The target is an HTH hxlR-type domain-containing protein from Micromonosporaceae.

Target sequence: MLQRAHQAIKPKWGREILDILSSEPLRYTDLLVRLGVVAADQPVHSRTFQATLVALTGQGLIEHRTKRVPPDYTLTNSGQRLVVALRHIEAWDQDHLAEQPGKSDSWRT

Starting nanobody, numbered sequentially along the chain: QVQLVESGGGLVQAGGSLRLSCAASGRLSDDDAMGWFRQAPGKEREIVGAIFVGDDGPYYADSVRGRVTISRDYAQNTVYLQMNSLKPEDTAVYYCAASSDFVRLVLRRNERYIYWGQGTQVTVSS

Predicted structure:
Amino acid sequence: MLQRAHQAIKPKWGREILDILSSEPLRYTDLLVRLGVVAADQPVHSRTFQATLVALTGQGLIEHRTKRVPPDYTLTNSGQRLVVALRHIEAWDQDHLAEQPGKSDSWRT
Amino acid sequence: QVQLVESGGGLVQAGGSLRLSCAASGRLSDDDAMGWFRQAPGKEREIVGAIFVGDDGPYYADSVRGRVTISRDYAQNTVYLQMNSLKPEDTAVYYCAASSDFVRLVLRRNERYIYWGQGTQVTVSS
Repeated sequence: MLQRAHQAIKPKWGREILDILSSEPLRYTDLLVRLGVVAADQPVHSRTFQATLVALTGQGLIEHRTKRVPPDYTLTNSGQRLVVALRHIEAWDQDHLAEQPGKSDSWRT
Repeated sequence: QVQLVESGGGLVQAGGSLRLSCAASGRLSDDDAMGWFRQAPGKEREIVGAIFVGDDGPYYADSVRGRVTISRDYAQNTVYLQMNSLKPEDTAVYYCAASSDFVRLVLRRNERYIYWGQGTQVTVSS
């Protein structure tokens, strides 16, 4: 199970693409622009972006809806459940870190 | 090394149409986006539009949406910009660009993976 979650977000930009699509379906170009904002100083090369879209589609986490006008990408039910699960794990990890003695971030300032 | 050569610029009356071409030479990947920018005197260079490799059609800036059409001929490595209903405000030098990371140009960020043409002047008179 954890290995499957790791494989899902292992491709570069995989987690970011899932997060962006959790808000709404987007056509290729709009998804790429939003990823560029998230990527900040890092380049988002077209080949890398395309490879990750293929990987996420092959894992059944996103769907390329070629029949829509224009075509777009959306999370599948499985992709949505994965994003929710990952957010829960991250919330637990942050709560755990904040409760650790001696951590500066755990001080109430 | 990739070279981009624009053509088709010139003088046109307001309300008219003009078609720009940009031929790429060298080894430009089919995965790279191509697009058009323009720069009026005293202003910053701004995107006009781009064509990415996705199946969703071109990207257009809001200022030109509905008045321009971008298309690409992959066999000839050429991108076209058809401009209609031209206004004096469209007067600028028009530049072709290509990049593996074209989105950074859309976001007005510096990018090392960009090829630029030399530009072609478009002048729209009333």

Every structure and outcome described here is a model's prediction, not an experimental result.

In the starting binder, P58 of CDR2 grazes target R27, and Y113 of CDR3 rests on target H45. Does P58A/Y113S leave affinity intact?

Prediction: No, affinity actually rises sharply, and this variant becomes the parent, the best design so far and the base for further swaps. A58 forms a backbone hydrogen bond to target T29, while S113 makes no lasting contact and binder D56 lets go of target R27. Replacing proline frees a backbone NH, which may explain the gain, though neither swap is tested alone.

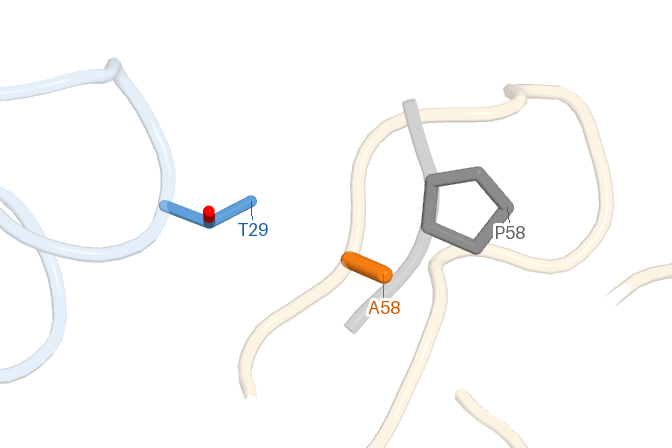
P58A beside target T29, with the old side chain gray, the new one orange and target residues blue. Only one of the repeated predictions is pictured each time, with dashes for its possible hydrogen bonds; the discussion ignores those that don't recur across predictions.

In CDR3, binder D101 brushes target V44, and F102 packs against target T29 and V33. Where does D101I/F102I land relative to the parent?

Prediction: Far below it, with no reliable bound pose. Isoleucine may be a poor stand-in for the broad ring at 102, and it removes a polar group at 101. Either could be responsible.

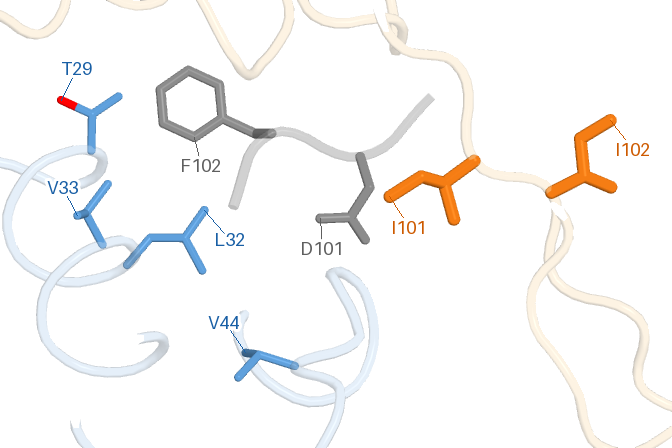
D101I/F102I laid onto the parent's pose, with target T29, L32, V33 and V44.

Binder V103, also in CDR3, sits against L32 on a target helix. True or false: with V103W, the binder no longer binds as well as the parent.

Prediction: True, it binds much less well, and the model cannot place it with confidence. Tryptophan is hydrophobic too, but probably too bulky for the space valine fills.

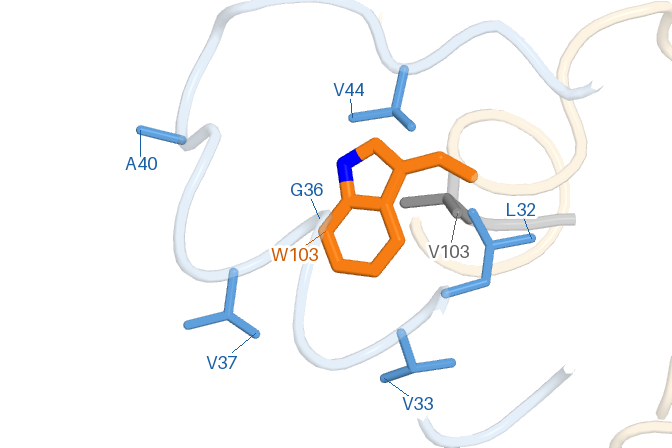
V103W among target L32, V33, G36, V37, A40 and V44.

While binder V103 touches target L32, R109 of CDR3 hydrogen-bonds to the backbone of target G36 and A40 and lies against A40. Is the V103A/R109K version a better binder than the parent?

Prediction: No, it is a far poorer one, without a dependable pose. Alanine offers less surface to pack, and lysine keeps the charge but lacks arginine's forked array of hydrogen-bond donors. Either loss could matter.

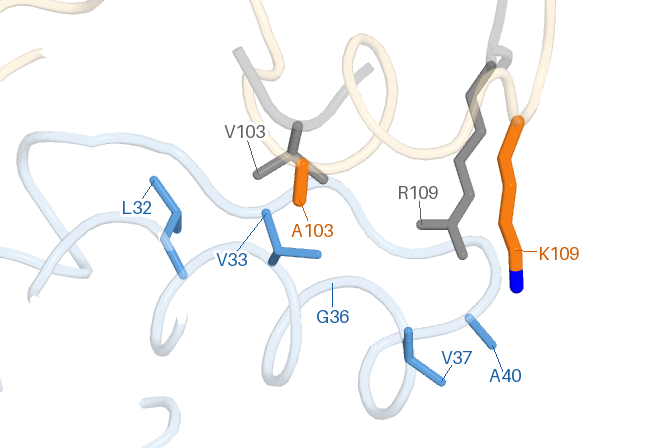
V103A/R109K with target L32, V33, G36, V37 and A40.

Binder L107 in CDR3 covers target G36 and V37, beside the backbone bonds that R109 makes to target G36 and A40. How, does L107V/R109L change binding?

Prediction: It erodes binding severely, leaving the pose uncertain. Valine may be too short to reach the helix, and leucine's side chain cannot hydrogen-bond, so this stretch of CDR3 could be losing both kinds of grip.

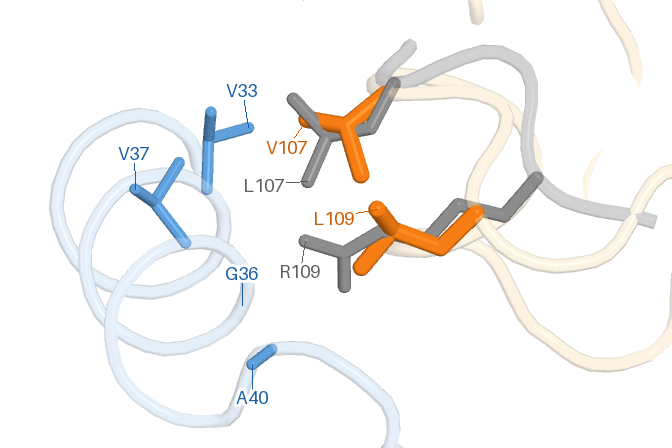
L107V/R109L near target V33, G36, V37 and A40.

Binder Y59 in CDR2 leans on target D30 and V33, and V103 on target L32. Does Y59N/V103L leave affinity intact?

Prediction: No, affinity drops steeply, and no convincing complex emerges. Asparagine gives up the aromatic surface against the helix, while leucine may crowd a spot that suits valine. The two effects cannot be separated.

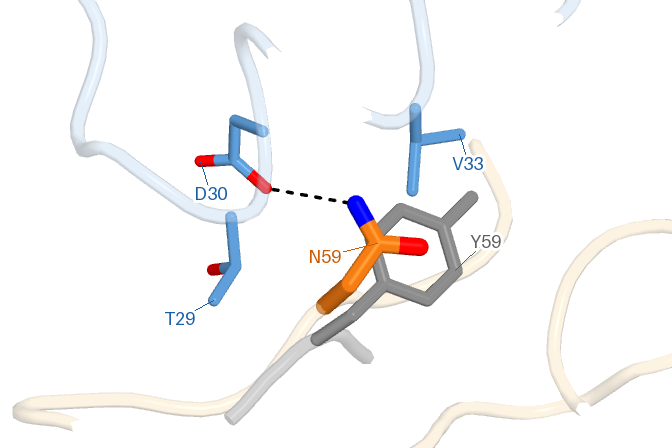
Y59N beside target T29, D30 and V33.

In CDR3, binder D101 only skims target V44, and R104 only skims target P43. Where does D101N/R104S land relative to the parent?

Prediction: Above it, so this variant is the new parent. N101 hydrogen-bonds to the backbone of V44 in a target loop, and S104 has no stable contact. Elsewhere, binder D31 gains a salt bridge with target R47, and V103 gains packing against V44. Asparagine's amide can donate a hydrogen bond where aspartate cannot, which may help seat CDR3, although R104S could also contribute.

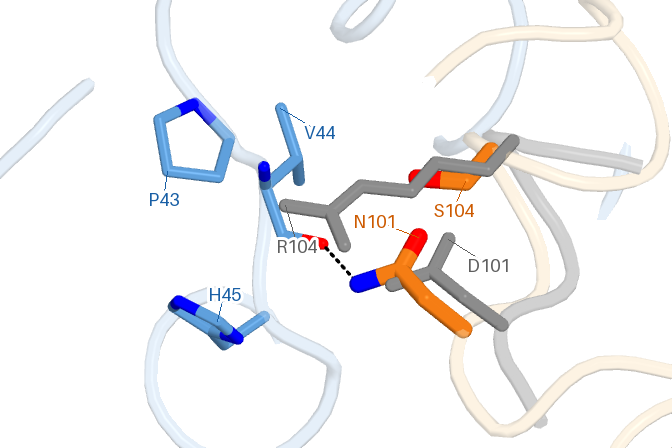
D101N/R104S with target P43, V44 and H45.

Binder N101 now hydrogen-bonds to the backbone of target V44. True or false: with N101E, the binder no longer binds as well as the parent.

Prediction: False, it binds about as well, and the parent stays. E101 hydrogen-bonds to target H45 and packs against it. The longer side chain seems to exchange one polar partner for another of similar value.

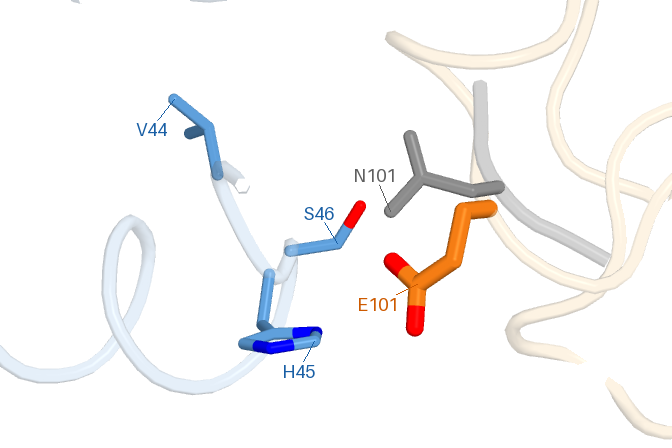
N101E beside target V44, H45 and S46.

Binder A58 bonds through its backbone to target T29, and N101 bonds to the backbone of target V44. Is the A58E/N101D version a better binder than the parent?

Prediction: No, it is a poorer one. E58 keeps the bond to T29, but D101 hardly reaches V44. Binder F102 also loses its packing on target L32, and V103 its packing on V44. The lost contacts point to a loosened CDR3, though a cost from A58E cannot be excluded.

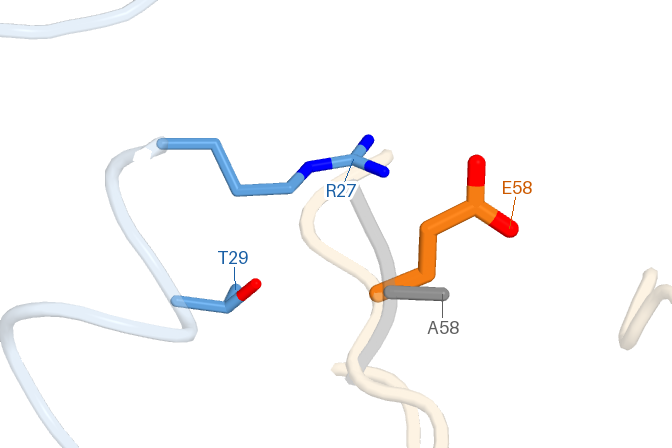
A58E near target R27 and T29.

Binder L107 lies over target G36 and V37. What does L107T do to binding?

Prediction: It erodes binding badly, and the model finds no trustworthy pose. Glycine has no side chain, so G36 leaves an open patch on the helix that leucine can cover. The shorter, more polar threonine probably cannot, which also fits the earlier loss with L107V/R109L.

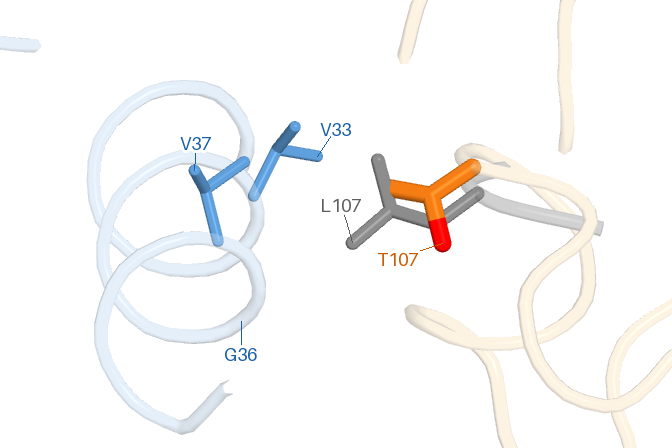
L107T facing target V33, G36 and V37.

Binder F102 spans target T29, L32 and V33, while R109 holds the backbone of target G36 and A40. Does F102Q/R109N leave affinity intact?

Prediction: No, affinity falls a long way, and the pose is unresolved. Glutamine brings a polar amide to a largely hydrophobic patch, and asparagine has much less reach than arginine. Both are plausible causes.

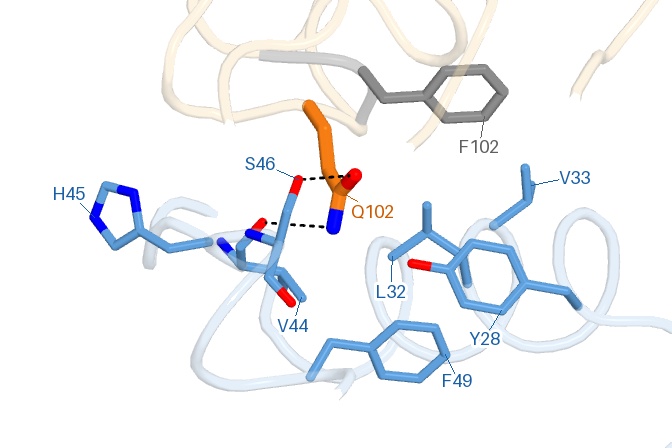
F102Q with target Y28, L32, V33, V44, H45, S46 and F49.

Binder A58 has its backbone bond to target T29, and R109 its bonds to target G36 and A40. Where does A58V/R109L land relative to the parent?

Prediction: Far below it. V58 retains the T29 bond, whereas L109 loses the hydrogen bonds and merely grazes A40. That makes the loss of arginine the likelier cause, although neither swap is isolated.

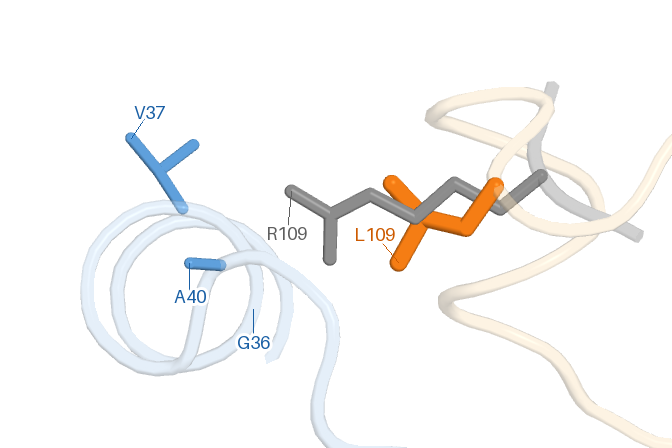
R109L beside target G36, V37 and A40.

Binder F52 in CDR2 nestles against target Y28, L32 and S46, and R109 bonds to target G36 and A40. True or false: with F52W/R109P, the binder no longer binds as well as the parent.

Prediction: True, it binds far less well, with no credible pose. The larger ring may not fit at 52, while proline removes arginine's donors and could distort CDR3. The pair does not reveal whether tryptophan alone is tolerated.

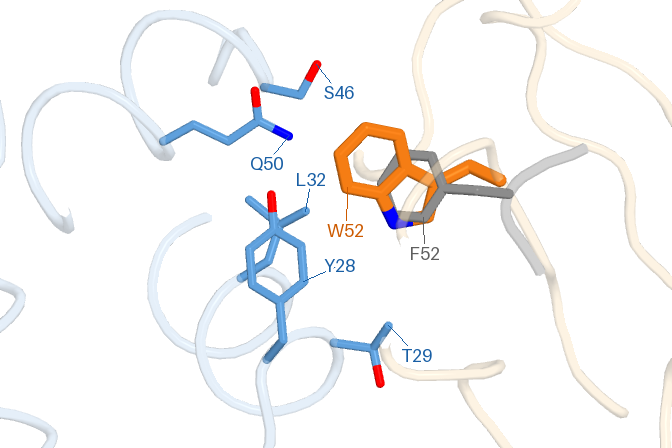
F52W among target Y28, T29, L32, S46 and Q50.

Binder D55 in CDR2 has no persistent contact with the target in the parent. Is the D55G version a better binder?

Prediction: Yes, it is the better binder and takes over as parent. G55 makes no lasting contact either, so the contacts do not explain the gain. Glycine might ease the turn of the loop, or shedding a negative charge might help.

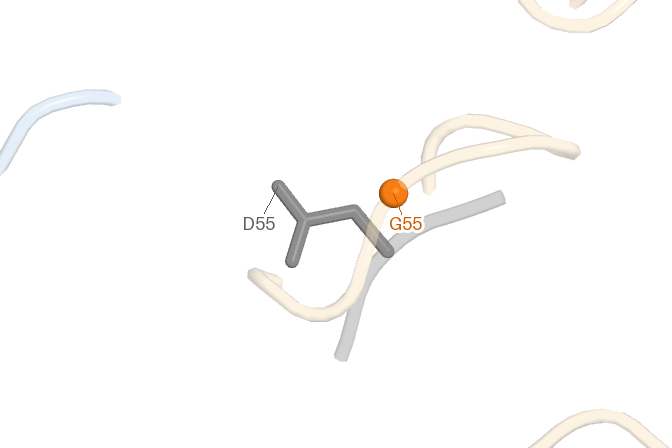
D55G, with no target residue close enough to be drawn.

Binder D31 in CDR1 forms a salt bridge with target R47, and R109 bonds to the backbone of target G36 and A40. How does D31G/R109H change binding?

Prediction: It weakens binding greatly. G31 loses the salt bridge, and H109 keeps a hydrogen bond to A40 but loses both the bond to G36 and the packing on A40. Histidine seems only a partial substitute for arginine, though the missing salt bridge may share the blame.

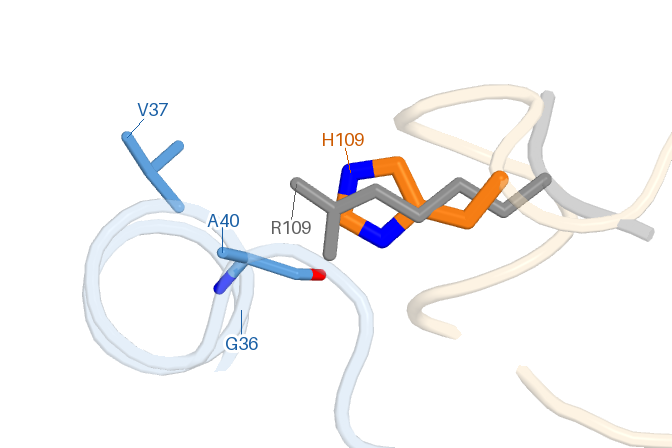
R109H near target G36, V37 and A40.

Binder F102 covers target T29, L32 and V33, and R109 reaches the backbone of target G36 and A40. Does F102I/R109G leave affinity intact?

Prediction: No, affinity drops heavily, and the model settles on no clear pose. Glycine removes the side chain at 109 altogether, and isoleucine probably covers less of the helix than phenylalanine. Their separate costs are unknown.

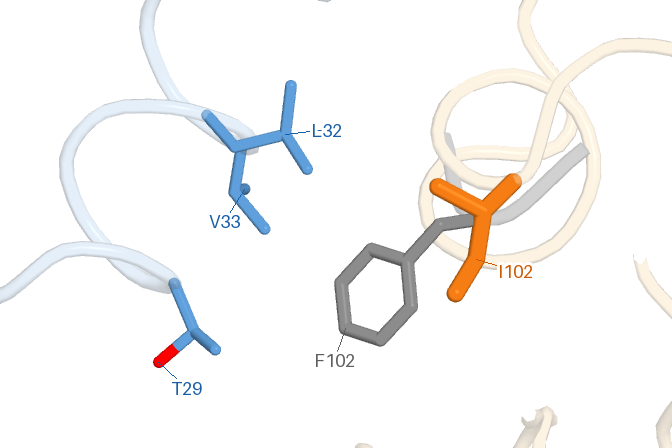
F102I beside target T29, L32 and V33.

Binder N101 still hydrogen-bonds to the backbone of target V44. Where does N101D, on its own, land relative to the parent?

Prediction: Below it. D101 loses the bond and makes only glancing contact with V44. This supports a role for asparagine in the earlier D101N/R104S gain. Since glutamate is tolerated, negative charge alone is an unlikely explanation. More probably, aspartate can neither donate to the backbone nor reach target H45 as glutamate does.

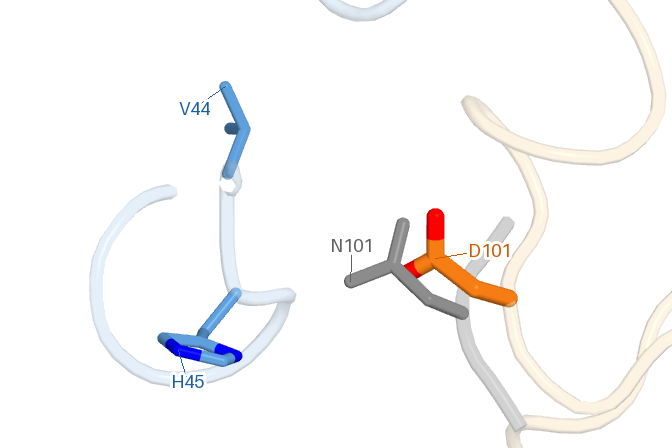
N101D with target V44 and H45.

Next to binder N101 and its bond to target V44, F102 rests on target T29, L32 and V33. True or false: with N101D/F102L, the binder no longer binds as well as the parent.

Prediction: True, it binds much less well. D101 again scarcely meets V44, and L102 keeps only the T29 contact. Binder D31 also loses its salt bridge with target R47, and F52 its packing on target S46. The drop exceeds that of N101D alone, suggesting that leucine cannot replace the aromatic ring.

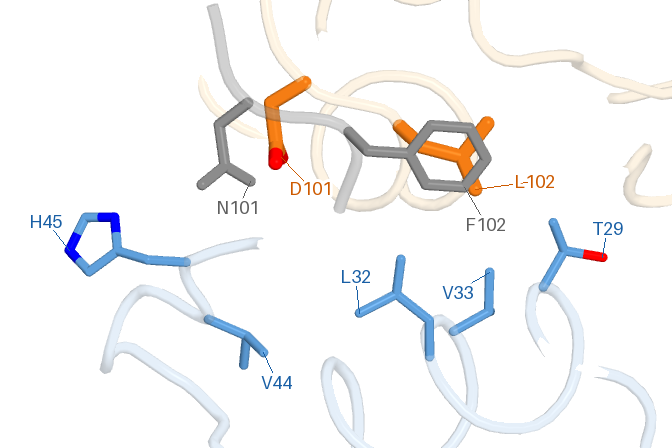
N101D/F102L with target T29, L32, V33, V44 and H45.

Binder S99, near the start of CDR3, has no regular contact with the target. Is the S99K version a better binder than the parent?

Prediction: No, it is a poorer one, and the parent stays. K99 finds no target partner either, so the contacts offer no explanation. A long, charged side chain might disturb the shape of the loop.

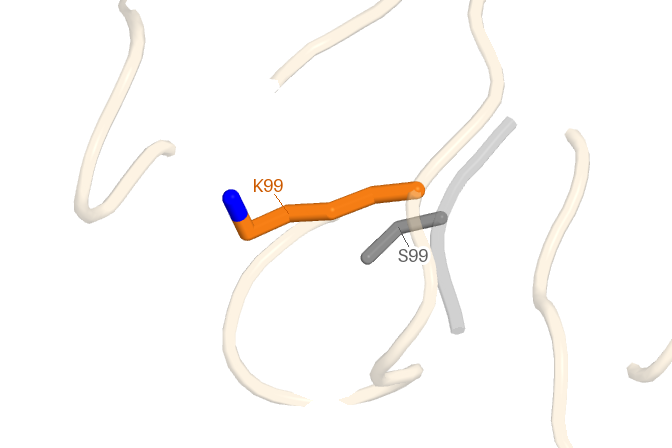
S99K, with no target residue near enough to be drawn.

The best design overall carries D55G/P58A/D101N/R104S/Y113S. It is predicted to bind far better than the starting nanobody, with a confidently modelled interface.

Final sequence: QVQLVESGGGLVQAGGSLRLSCAASGRLSDDDAMGWFRQAPGKEREIVGAIFVGGDGAYYADSVRGRVTISRDYAQNTVYLQMNSLKPEDTAVYYCAASSNFVSLVLRRNERSIYWGQGTQVTVSS

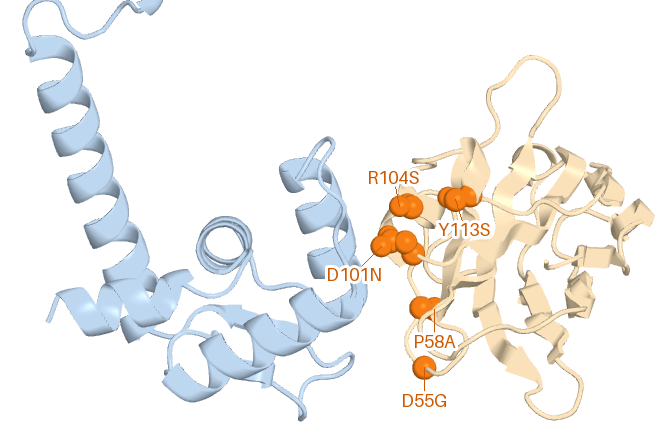
The whole final complex, with the target pale blue, the binder pale orange and side chains that differ from the start as orange spheres.

What does this target want from a binder? The predictions favor close hydrophobic cover of its helical face from Y28 to V37. Binder F52, Y59 and F102 supply aromatic rings, V103 fits against target L32, G36 and V44, V106 meets target V33, and L107 covers target G36 and V37. The evidence is most direct for a compact side chain at 103, leucine at 107 and phenylalanine at 102. The rings at 52 and 59 are changed only alongside other swaps.

Around that patch, the predictions favor hydrogen bonds involving backbone atoms: a non-proline residue at binder 58 for target T29, asparagine at 101 for target V44 (or glutamate for target H45), and arginine at 109 for target G36 and A40. Every variant lacking R109 fares far worse, though each carries a second swap. The final model also has salt bridges from binder D31 to target R47 and from framework R65 to target D30, although R65 lies near the like-charged target R27. Away from the contacts, glycine is favored over aspartate at binder 55.

The predictions argue against tryptophan at binder 103, threonine at 107, aspartate at 101, lysine at 99, and giving up either the ring at 102 or the arginine at 109.